Our target was Gp97, or possibly a single domain of it. The site was a mostly helical surface, with loops and a little strand, where nonpolar side chains lay among charged ones.

The target sequence: MSEEQVKTSREEQQEEQIEKLVLGKNDTFEKSYDFDELDLHIKVKMRYPTLRERARINAVREEILYGTTVQQPPAVITAYDALAHLDVCGIDVPEVLQLDKMGREDIAYKVGVDISQWMNRFRF

We started from this 92-residue minibinder: SNIENMTKEEIEELRKEIIKEAEEILEEVEEAMEQGNISQEIQNMRQYLTSMLSFLKNPEGIKSIMEDNPPEFAKDLIEMMEKIEKFKEALQ

Computed backbone of the complex, before any changes:
């Protein structure tokens, strides 16, 4: 037996987990939201952005804020950052979260907090 | 008291206070603009205040946020209140 064939299945699982952590291979966000008083029930899905896509997301956010990001409250920035993420990396984006549709900043904020927490899997 | 110890009732009272303060300052800002005072500082205040009010006045989304992440929302509210205080000083 060559020494290359000594790995256990536990070691293979650990290596896969490390690779996912290093390379971001948990590559899909998915969460369901229910806003009962609005009779609104949506599912939000997006893939993890590449470095090029992160740059594009920043450009989209700045475009939809018309360059006013510095003059915006943090919660509003979070909301529009979510919309920009979904514009670039979203999968079957619900109408309420599409840039050209009537939407709600409070829903976008809630989604934005969740996306940010998912993307930031290591906390300081 | 610190953010981690704020109750949901205290956070809701802070939200209402911010709305009241923002509406009062926004009225002053808009009056100044009508009188021709269109400096970049005044325009920045108007932008911040209108965005803040649009966000804070949606009770269904606020209720949902309060159930999921009260301390993060409280942090955002405190930053908004600090900004409001700076706007008040600038308008004196």
């Amino acid at each position: 037996m060559s020494e290359e064939q000594v790995k256990t299945s536990r070691e293979e699982q650990q290596e896969e987990q490390i690779e996912k952590l290093v390379l971001g291979k948990n590559d899909t966000f998915e969460k369901s939201y229910d806003f009962d008083e609005l009779d609104l029930h949506i599912k939000v899905k997006m893939r993890y952005p590449t470095l090029r896509e992160r740059a594009r997301i920043n450009a989209v956010r700045e475009e939809i804020l018309y360059g006013t990001t510095v003059q915006q409250p943090p919660a509003v920035i979070t909301a529009y950052d979510a919309l920009a993420h979904l514009d670039v990396c979203g999968i079957d984006v619900p109408e309420v979260l599409q840039l050209d549709k009537m939407g709600r900043e409070d829903i976008a904020y809630k989604v934005g907090v969740d996306i940010s927490q998912w993307m930031n899997r290591f906390r300081f | 008291s610190n953010i981690e110890n704020m109750t949901k009732e205290e956070i809701e009272e802070l939200r209402k206070e911010i709305i009241k303060e923002a509406e009062e300052i926004l009225e002053e800002v808009e009056e100044a603009m009508e009188q021709g005072n269109i400096s970049q500082e005044i325009q920045n205040m108007r932008q911040y205040l209108t965005s803040m009010l649009s966000f804070l006045k949606n009770p269904e989304g606020i209720k949902s946020i309060m159930e999921d992440n009260p301390p993060e929302f409280a942090k955002d509210l405190i930053e908004m209140m600090e900004k409001i205080e700076k706007f008040k000083e600038a308008l004196q």

The binder's second helix lay along the target's Gln71 to Val76, the following loop faced the target's Asp106, and the third and fourth helices met the target's Tyr109 and Lys110. Each mutant was compared with its parent, the best design up to that point. Every structure and outcome here came from computation, and none was measured.

## Mutant 1: Ser51Phe

We begin with Ser51Phe, in the binder's second helix. The serine had hydrogen-bonded to the target's Gln72 and rested against its Pro73.

Computed against the parent, this replacement was negative for binding. No reliable binding arrangement emerged. Phenylalanine cannot make the serine's hydrogen bond, and its ring was probably too large for so close an approach.

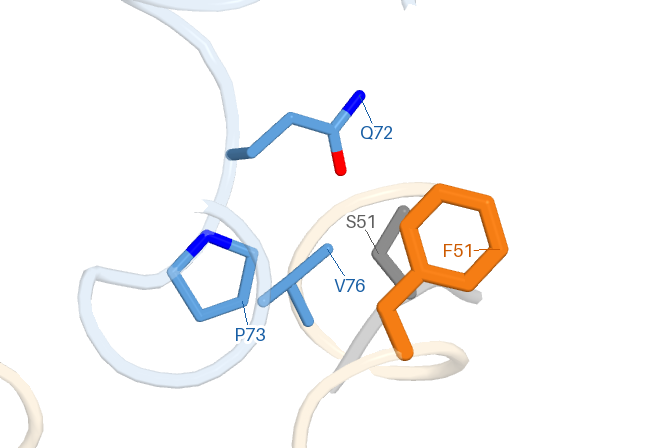
Ser51Phe near the target's Gln72, Pro73 and Val76, with the old side chain gray, the new one orange and target residues blue. These views use one predicted model apiece and draw its polar contacts as dashes; only those that persist from model to model count as bonds in the text.

## Mutant 2: Gly61Ser/Glu72Phe

Next came Gly61Ser/Glu72Phe. The binder's loop glycine had made a backbone hydrogen bond to the target's Asp106, while the glutamate, in the fourth helix, only grazed the target's Tyr109.

The pair lowered predicted affinity. Yet the serine kept that bond, added another to the Asp106 backbone and touched the target's Phe35, while the phenylalanine lay against the target's Tyr109 and Val113. Small contacts disappeared elsewhere, but nothing clearly explained the decline or singled out either replacement.

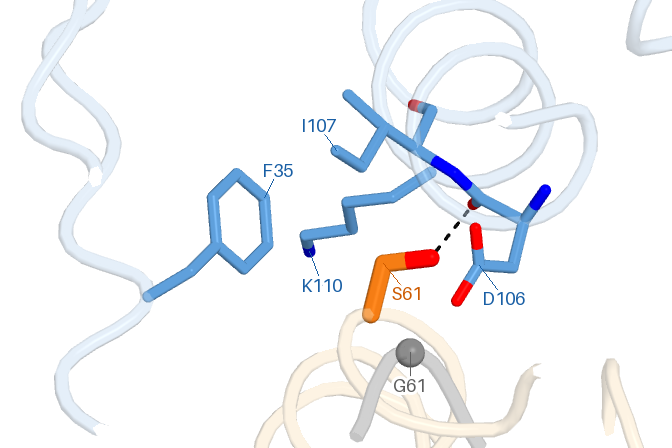
Gly61Ser beside the target's Phe35, Asp106, Ile107 and Lys110.

## Mutant 3: Glu60Ala

Glu60Ala changed a binder loop residue that had touched the target's Leu38 and sat close to the like charge of its Glu37.

This mutant likely ranked alongside the parent as a binder, and the parent stayed. Alanine removed the charge, kept the Leu38 contact and made a backbone hydrogen bond to the target's Asp106. Perhaps water had already screened the repulsion.

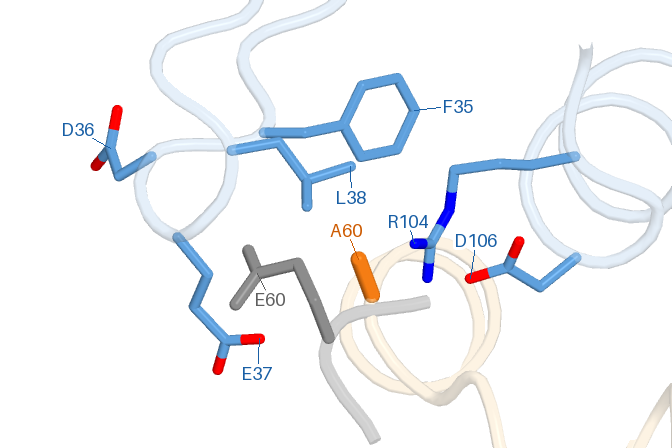
Glu60Ala with the target's Phe35, Glu37, Leu38 and Asp106.

## Mutant 4: Tyr48Leu/Met80Ser

In Tyr48Leu/Met80Ser, the binder's second-helix tyrosine had covered the target's Gln71, Gln72 and Pro73, and its fourth-helix methionine had met the same proline.

Against the parent, the computed effect on binding was strongly negative. The mutant found no convincing position on the target. Shrinking both side chains may have removed too much support around the proline, though their shares cannot be separated.

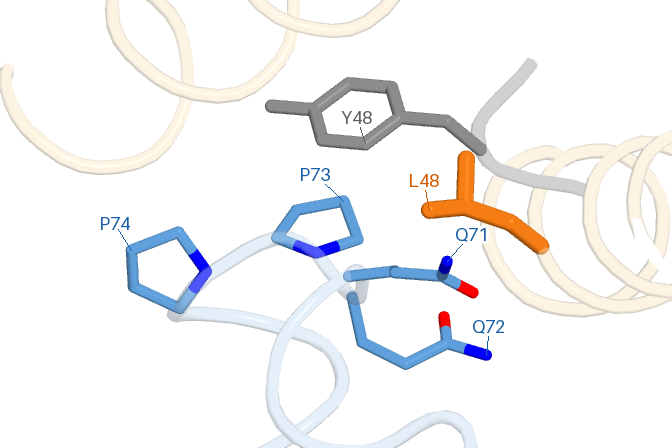
Tyr48Leu beside the target's Gln71, Gln72, Pro73 and Pro74.

## Mutant 5: Asp76His

Asp76His fell in the binder's fourth helix, where the aspartate had touched the target's Ala75 and hydrogen-bonded to its Tyr109.

The replacement left predicted affinity about unchanged, so we kept the parent. Histidine preserved both interactions and also leaned on the tyrosine. Apparently a hydrogen-bonding partner sufficed here without a negative charge.

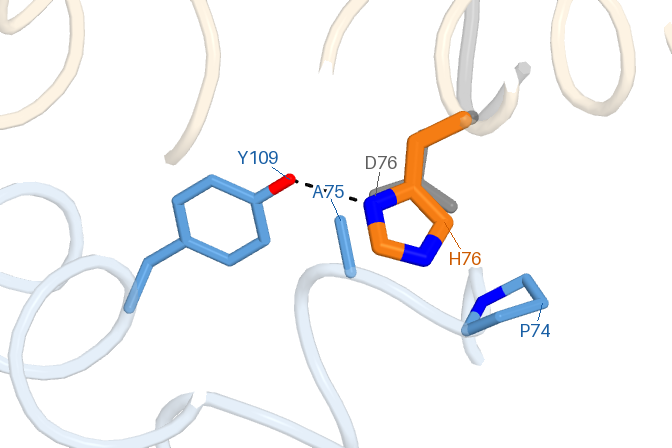
Asp76His with the target's Pro74, Ala75 and Tyr109.

## Mutant 6: Gln47Ile/Ser54Arg

Gln47Ile/Ser54Arg altered the binder's second helix. The glutamine had rested on the target's Gln71, and the serine had scarcely reached its Glu105.

With these replacements, the mutant likely ranked above the parent as a binder, and it became the new parent. Isoleucine contacted the target's Thr68 as well as Gln71, and arginine formed a salt bridge with Glu105. Broader nonpolar packing and a long, positive side chain facing an acid were both plausible contributors, but neither was tested alone.

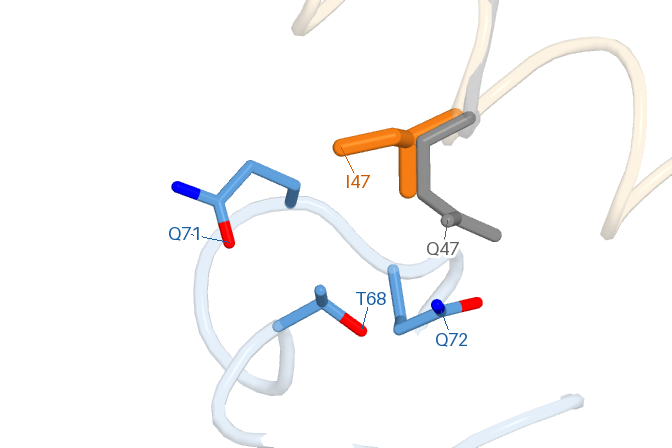
Gln47Ile with the target's Thr68, Gln71 and Gln72.

## Mutant 7: Tyr48Gln/Ile62His

Then came Tyr48Gln/Ile62His. The binder's tyrosine now lay on the target's Gln72 and Pro73, while the isoleucine, in the third helix, brushed the target's Asp106.

The computed comparison was flat for binding, and the parent stood. The new glutamine touched the target's Gln72 and hydrogen-bonded to its Gln71, and the histidine met Asp106 and Tyr109. The binder's Met52 picked up the Pro73 contact. These gains may have compensated for the missing tyrosine ring.

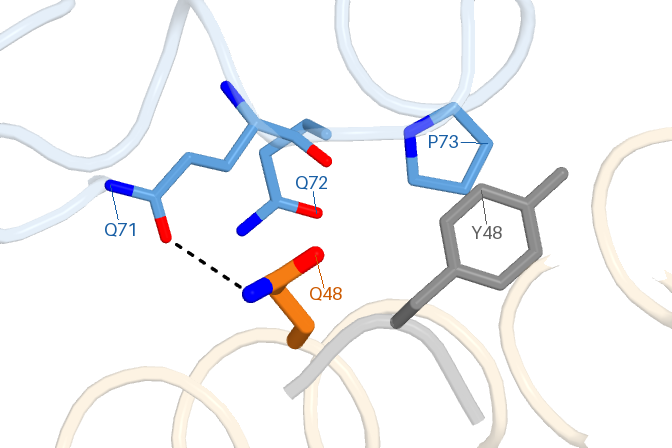
Tyr48Gln facing the target's Gln71, Gln72 and Pro73.

## Mutant 8: Pro59Met

Pro59Met changed the loop after the binder's second helix, at a proline that had no consistent contact with the target.

The replacement raised predicted affinity greatly and was carried forward. Methionine settled against the target's Asp106, and the binder's neighboring Asn58 traded its Asp106 contact for a backbone hydrogen bond to the target's Arg104. The binder's Glu60 also no longer sat close to the target's Glu37. Proline restricts the backbone, so removing it may have let the loop fit better while methionine supplied extra reach.

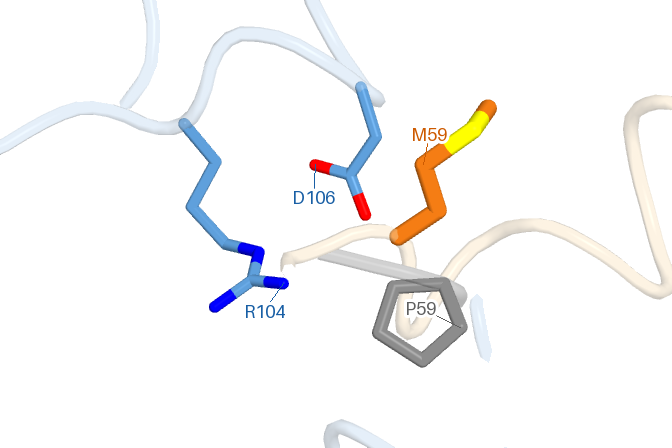
Pro59Met beside the target's Arg104 and Asp106.

## Mutant 9: Phe55Asn

Phe55Asn replaced a ring in the binder's second helix that had nestled among the target's Ala75, Val76, Glu105 and Tyr109.

This mutant likely ranked far below the parent as a binder. Asparagine reached only Val76, and the binder's Met59 came away from the target's Asp106. A small polar side chain probably could not fill this largely nonpolar space between the two stretches of target.

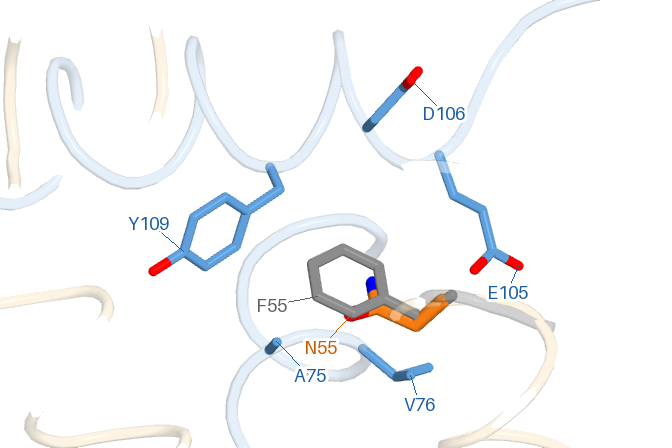
Phe55Asn among the target's Ala75, Val76, Glu105, Asp106 and Tyr109.

## Mutant 10: Asn58Gln/Gly61Lys

Asn58Gln/Gly61Lys returned to the binder's loop. Through backbone hydrogen bonds, the asparagine had held the target's Arg104 and the glycine its Asp106.

Computed against the parent, binding was essentially flat, and neither replacement was kept. Glutamine retained the Arg104 bond and added bonds to the backbone of the target's Glu105 and Asp106. Lysine lost the glycine's bond and merely skimmed the target's Glu37 and Arg104. Gain and loss may have cancelled.

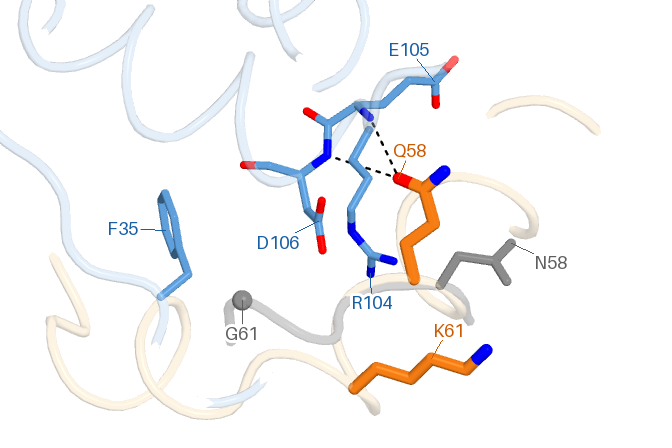
Asn58Gln/Gly61Lys with the target's Phe35, Arg104, Glu105 and Asp106.

## Mutant 11: Ile47Val/Tyr48Thr

Ile47Val/Tyr48Thr changed neighbors in the binder's second helix. The isoleucine had contacted the target's Thr68 and Gln71, and the tyrosine its Gln72 and Pro73.

Together they sharply lowered predicted affinity. Valine met the target's Tyr66 and Thr68, and threonine kept only Gln72. Farther away, the binder's Asn58 and Met59 lost their holds on the target's Arg104 and Asp106. The shorter side chains may have shifted the whole helix and unseated the loop.

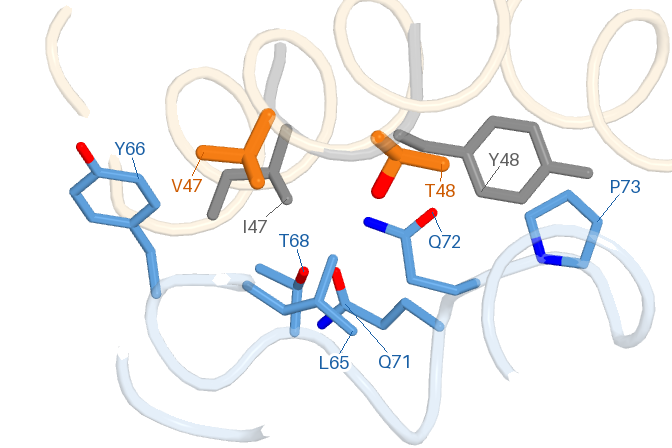
Ile47Val/Tyr48Thr near the target's Tyr66, Thr68, Gln71, Gln72 and Pro73, with the old binder superimposed on the new pose.

## Mutant 12: Phe73Leu

Phe73Leu lay in the binder's fourth helix, where the ring had pressed against the target's Tyr109.

The mutant likely ranked level with the parent as a binder and was not adopted. Leucine still packed against Tyr109 and gained a backbone hydrogen bond to it, while the binder's Gly61 lost its bond to the target's Asp106. Nonpolar bulk seemed sufficient here without an aromatic ring.

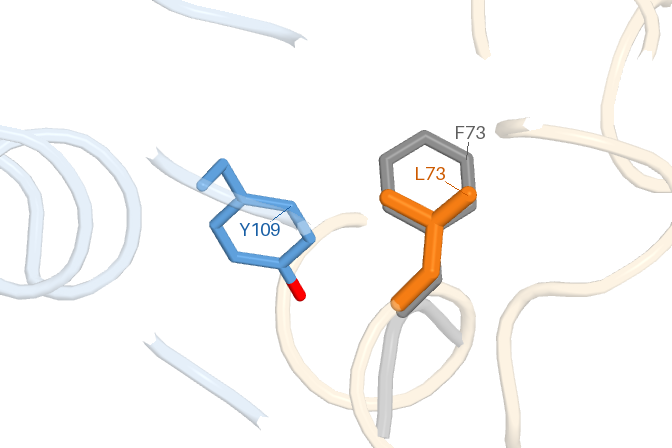
Phe73Leu beside the target's Tyr109.

## Mutant 13: Phe73Asn/Asp76Pro

In Phe73Asn/Asp76Pro, both of the binder's original residues had touched the target's Tyr109. The aspartate had also hydrogen-bonded to it and contacted the target's Ala75.

The computed result was negative for binding relative to the parent. Asparagine left the tyrosine and only grazed the target's Lys110. Proline touched Ala75 and Tyr109 but made no hydrogen bond. Lost packing, the missing bond or proline's strain on the helix could each have contributed.

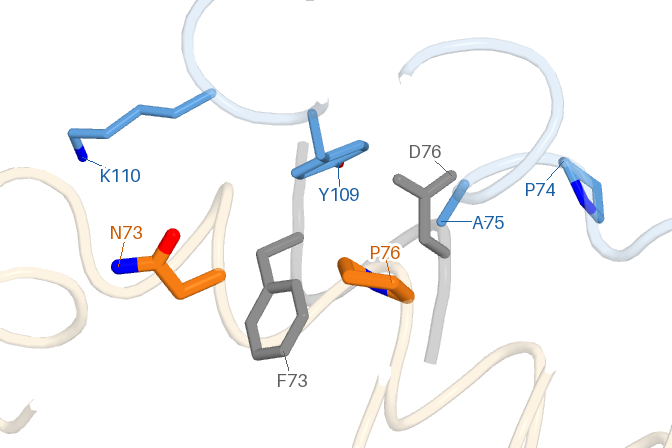
Phe73Asn/Asp76Pro with the target's Pro74, Ala75, Tyr109 and Lys110.

## Mutant 14: Met52Lys

Met52Lys changed a residue of the binder's second helix that had made only glancing contact with the target's Pro73.

The replacement cut predicted affinity steeply, and no dependable complex was obtained. So faint a contact hardly explained that. Perhaps the methionine supported the binder's own fold, or the lysine put a charge somewhere poorly exposed to water.

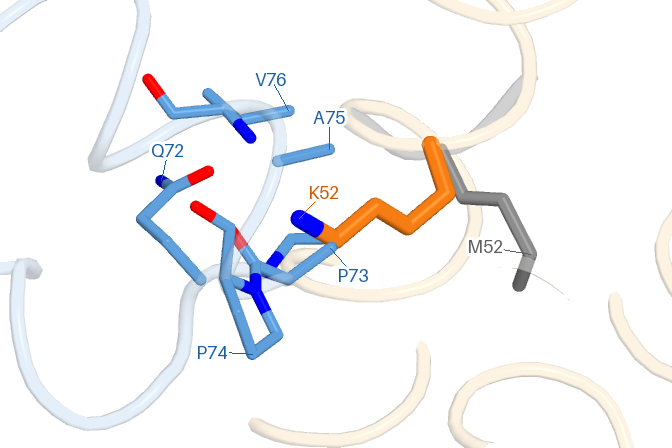
Met52Lys superimposed on the parent's pose, near the target's Gln72, Pro73, Pro74, Ala75 and Val76.

## Mutant 15: Asn44Leu/Asp68Gln

Asn44Leu/Asp68Gln spanned the binder's second and third helices. The asparagine had rested on the target's Gln71, and the aspartate had formed a salt bridge with its Lys110.

With this pair, the binder likely ranked below the parent. Leucine kept the Gln71 contact, and glutamine touched and hydrogen-bonded to Lys110. Giving up the charge pair was a plausible cause, although the leucine could have mattered too.

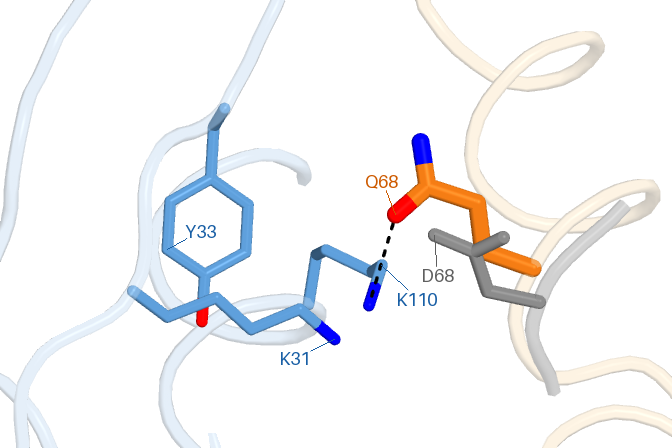
Asp68Gln with the target's Lys31, Tyr33 and Lys110.

## Mutant 16: Ile47Ser/Met80Trp

In Ile47Ser/Met80Trp, the binder's isoleucine had lain against the target's Thr68 and Gln71, while its methionine only brushed the target's Pro73 and Ala75.

Computed against the parent, the pair was strongly negative for binding. Serine just reached the target's Gln72, and tryptophan pressed against Pro73 and Ala75. The binder's Asn58 again lost its bond to the target's Arg104, and Met59 left the target's Asp106. Either the lost isoleucine or the bulky tryptophan might have disturbed the fit.

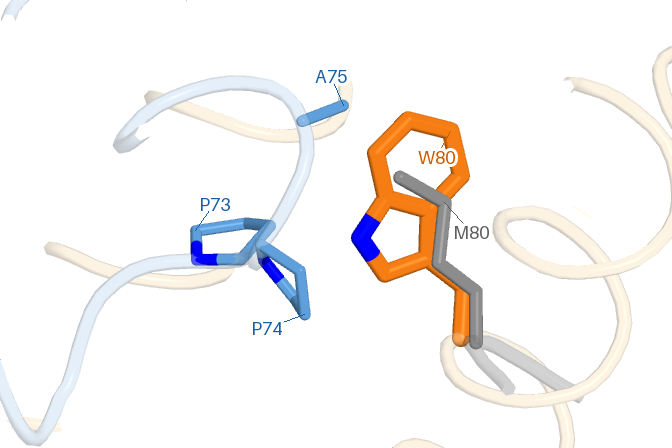
Met80Trp beside the target's Pro73, Pro74 and Ala75.

## Mutant 17: Phe73His

Phe73His revisited the binder ring that had leaned on the target's Tyr109.

The replacement lowered predicted affinity. Histidine made only marginal contact with the tyrosine. The binder's Gly61 lost its bond to the target's Asp106, but that had also happened harmlessly with leucine. Taken together, leucine, asparagine and histidine suggested that nonpolar character mattered more here than a ring.

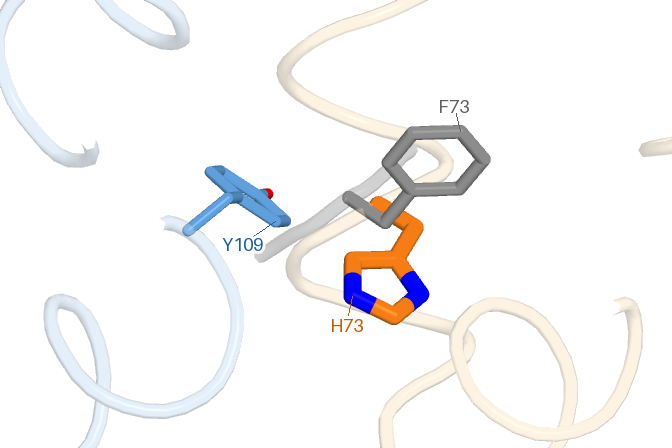
Phe73His beside the target's Tyr109.

## What the predictions favored

The best design was mutant 8, carrying Gln47Ile/Ser54Arg/Pro59Met. It had a confidently modelled interface and was predicted to bind far better than the starting design.

Its sequence: SNIENMTKEEIEELRKEIIKEAEEILEEVEEAMEQGNISQEIQNMRIYLTSMLRFLKNMEGIKSIMEDNPPEFAKDLIEMMEKIEKFKEALQ

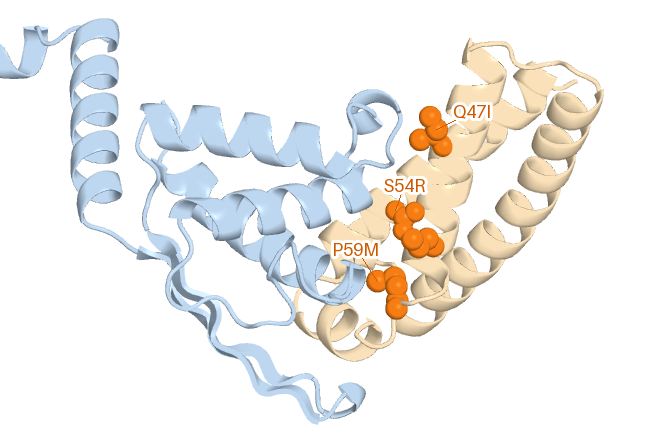
The final complex, with the target pale blue, the binder pale orange and side chains that differ from the start as orange spheres.

The predictions favored a binder whose second helix carried a large nonpolar residue at 55, among the target's Ala75, Val76 and Tyr109, and a small hydrogen-bonding one at 51, facing the target's Gln72. They also favored keeping the binder's Met52 and Tyr48, although glutamine at 48 was tolerated in one pairing. Isoleucine at 47 against the target's Thr68 and Gln71, and arginine at 54 opposite its Glu105, were favored as a pair.

In the binder's loop, the clearest predicted gain came from methionine at 59 against the target's Asp106, with residue 58 bonding to the target's Arg104. Around the target's Tyr109, the predictions favored phenylalanine or leucine at binder position 73 and a hydrogen-bonding residue at 76. More tentatively, they favored an acid at binder position 68 opposite the target's Lys110.

What the predictions argued against was a bulky ring at binder position 51, lysine at 52, polar replacements at 55 or 73, and shortening 47 and 48 together. Extra contacts alone did not ensure better predicted binding, so each replacement had to be judged by how the whole interface settled around it.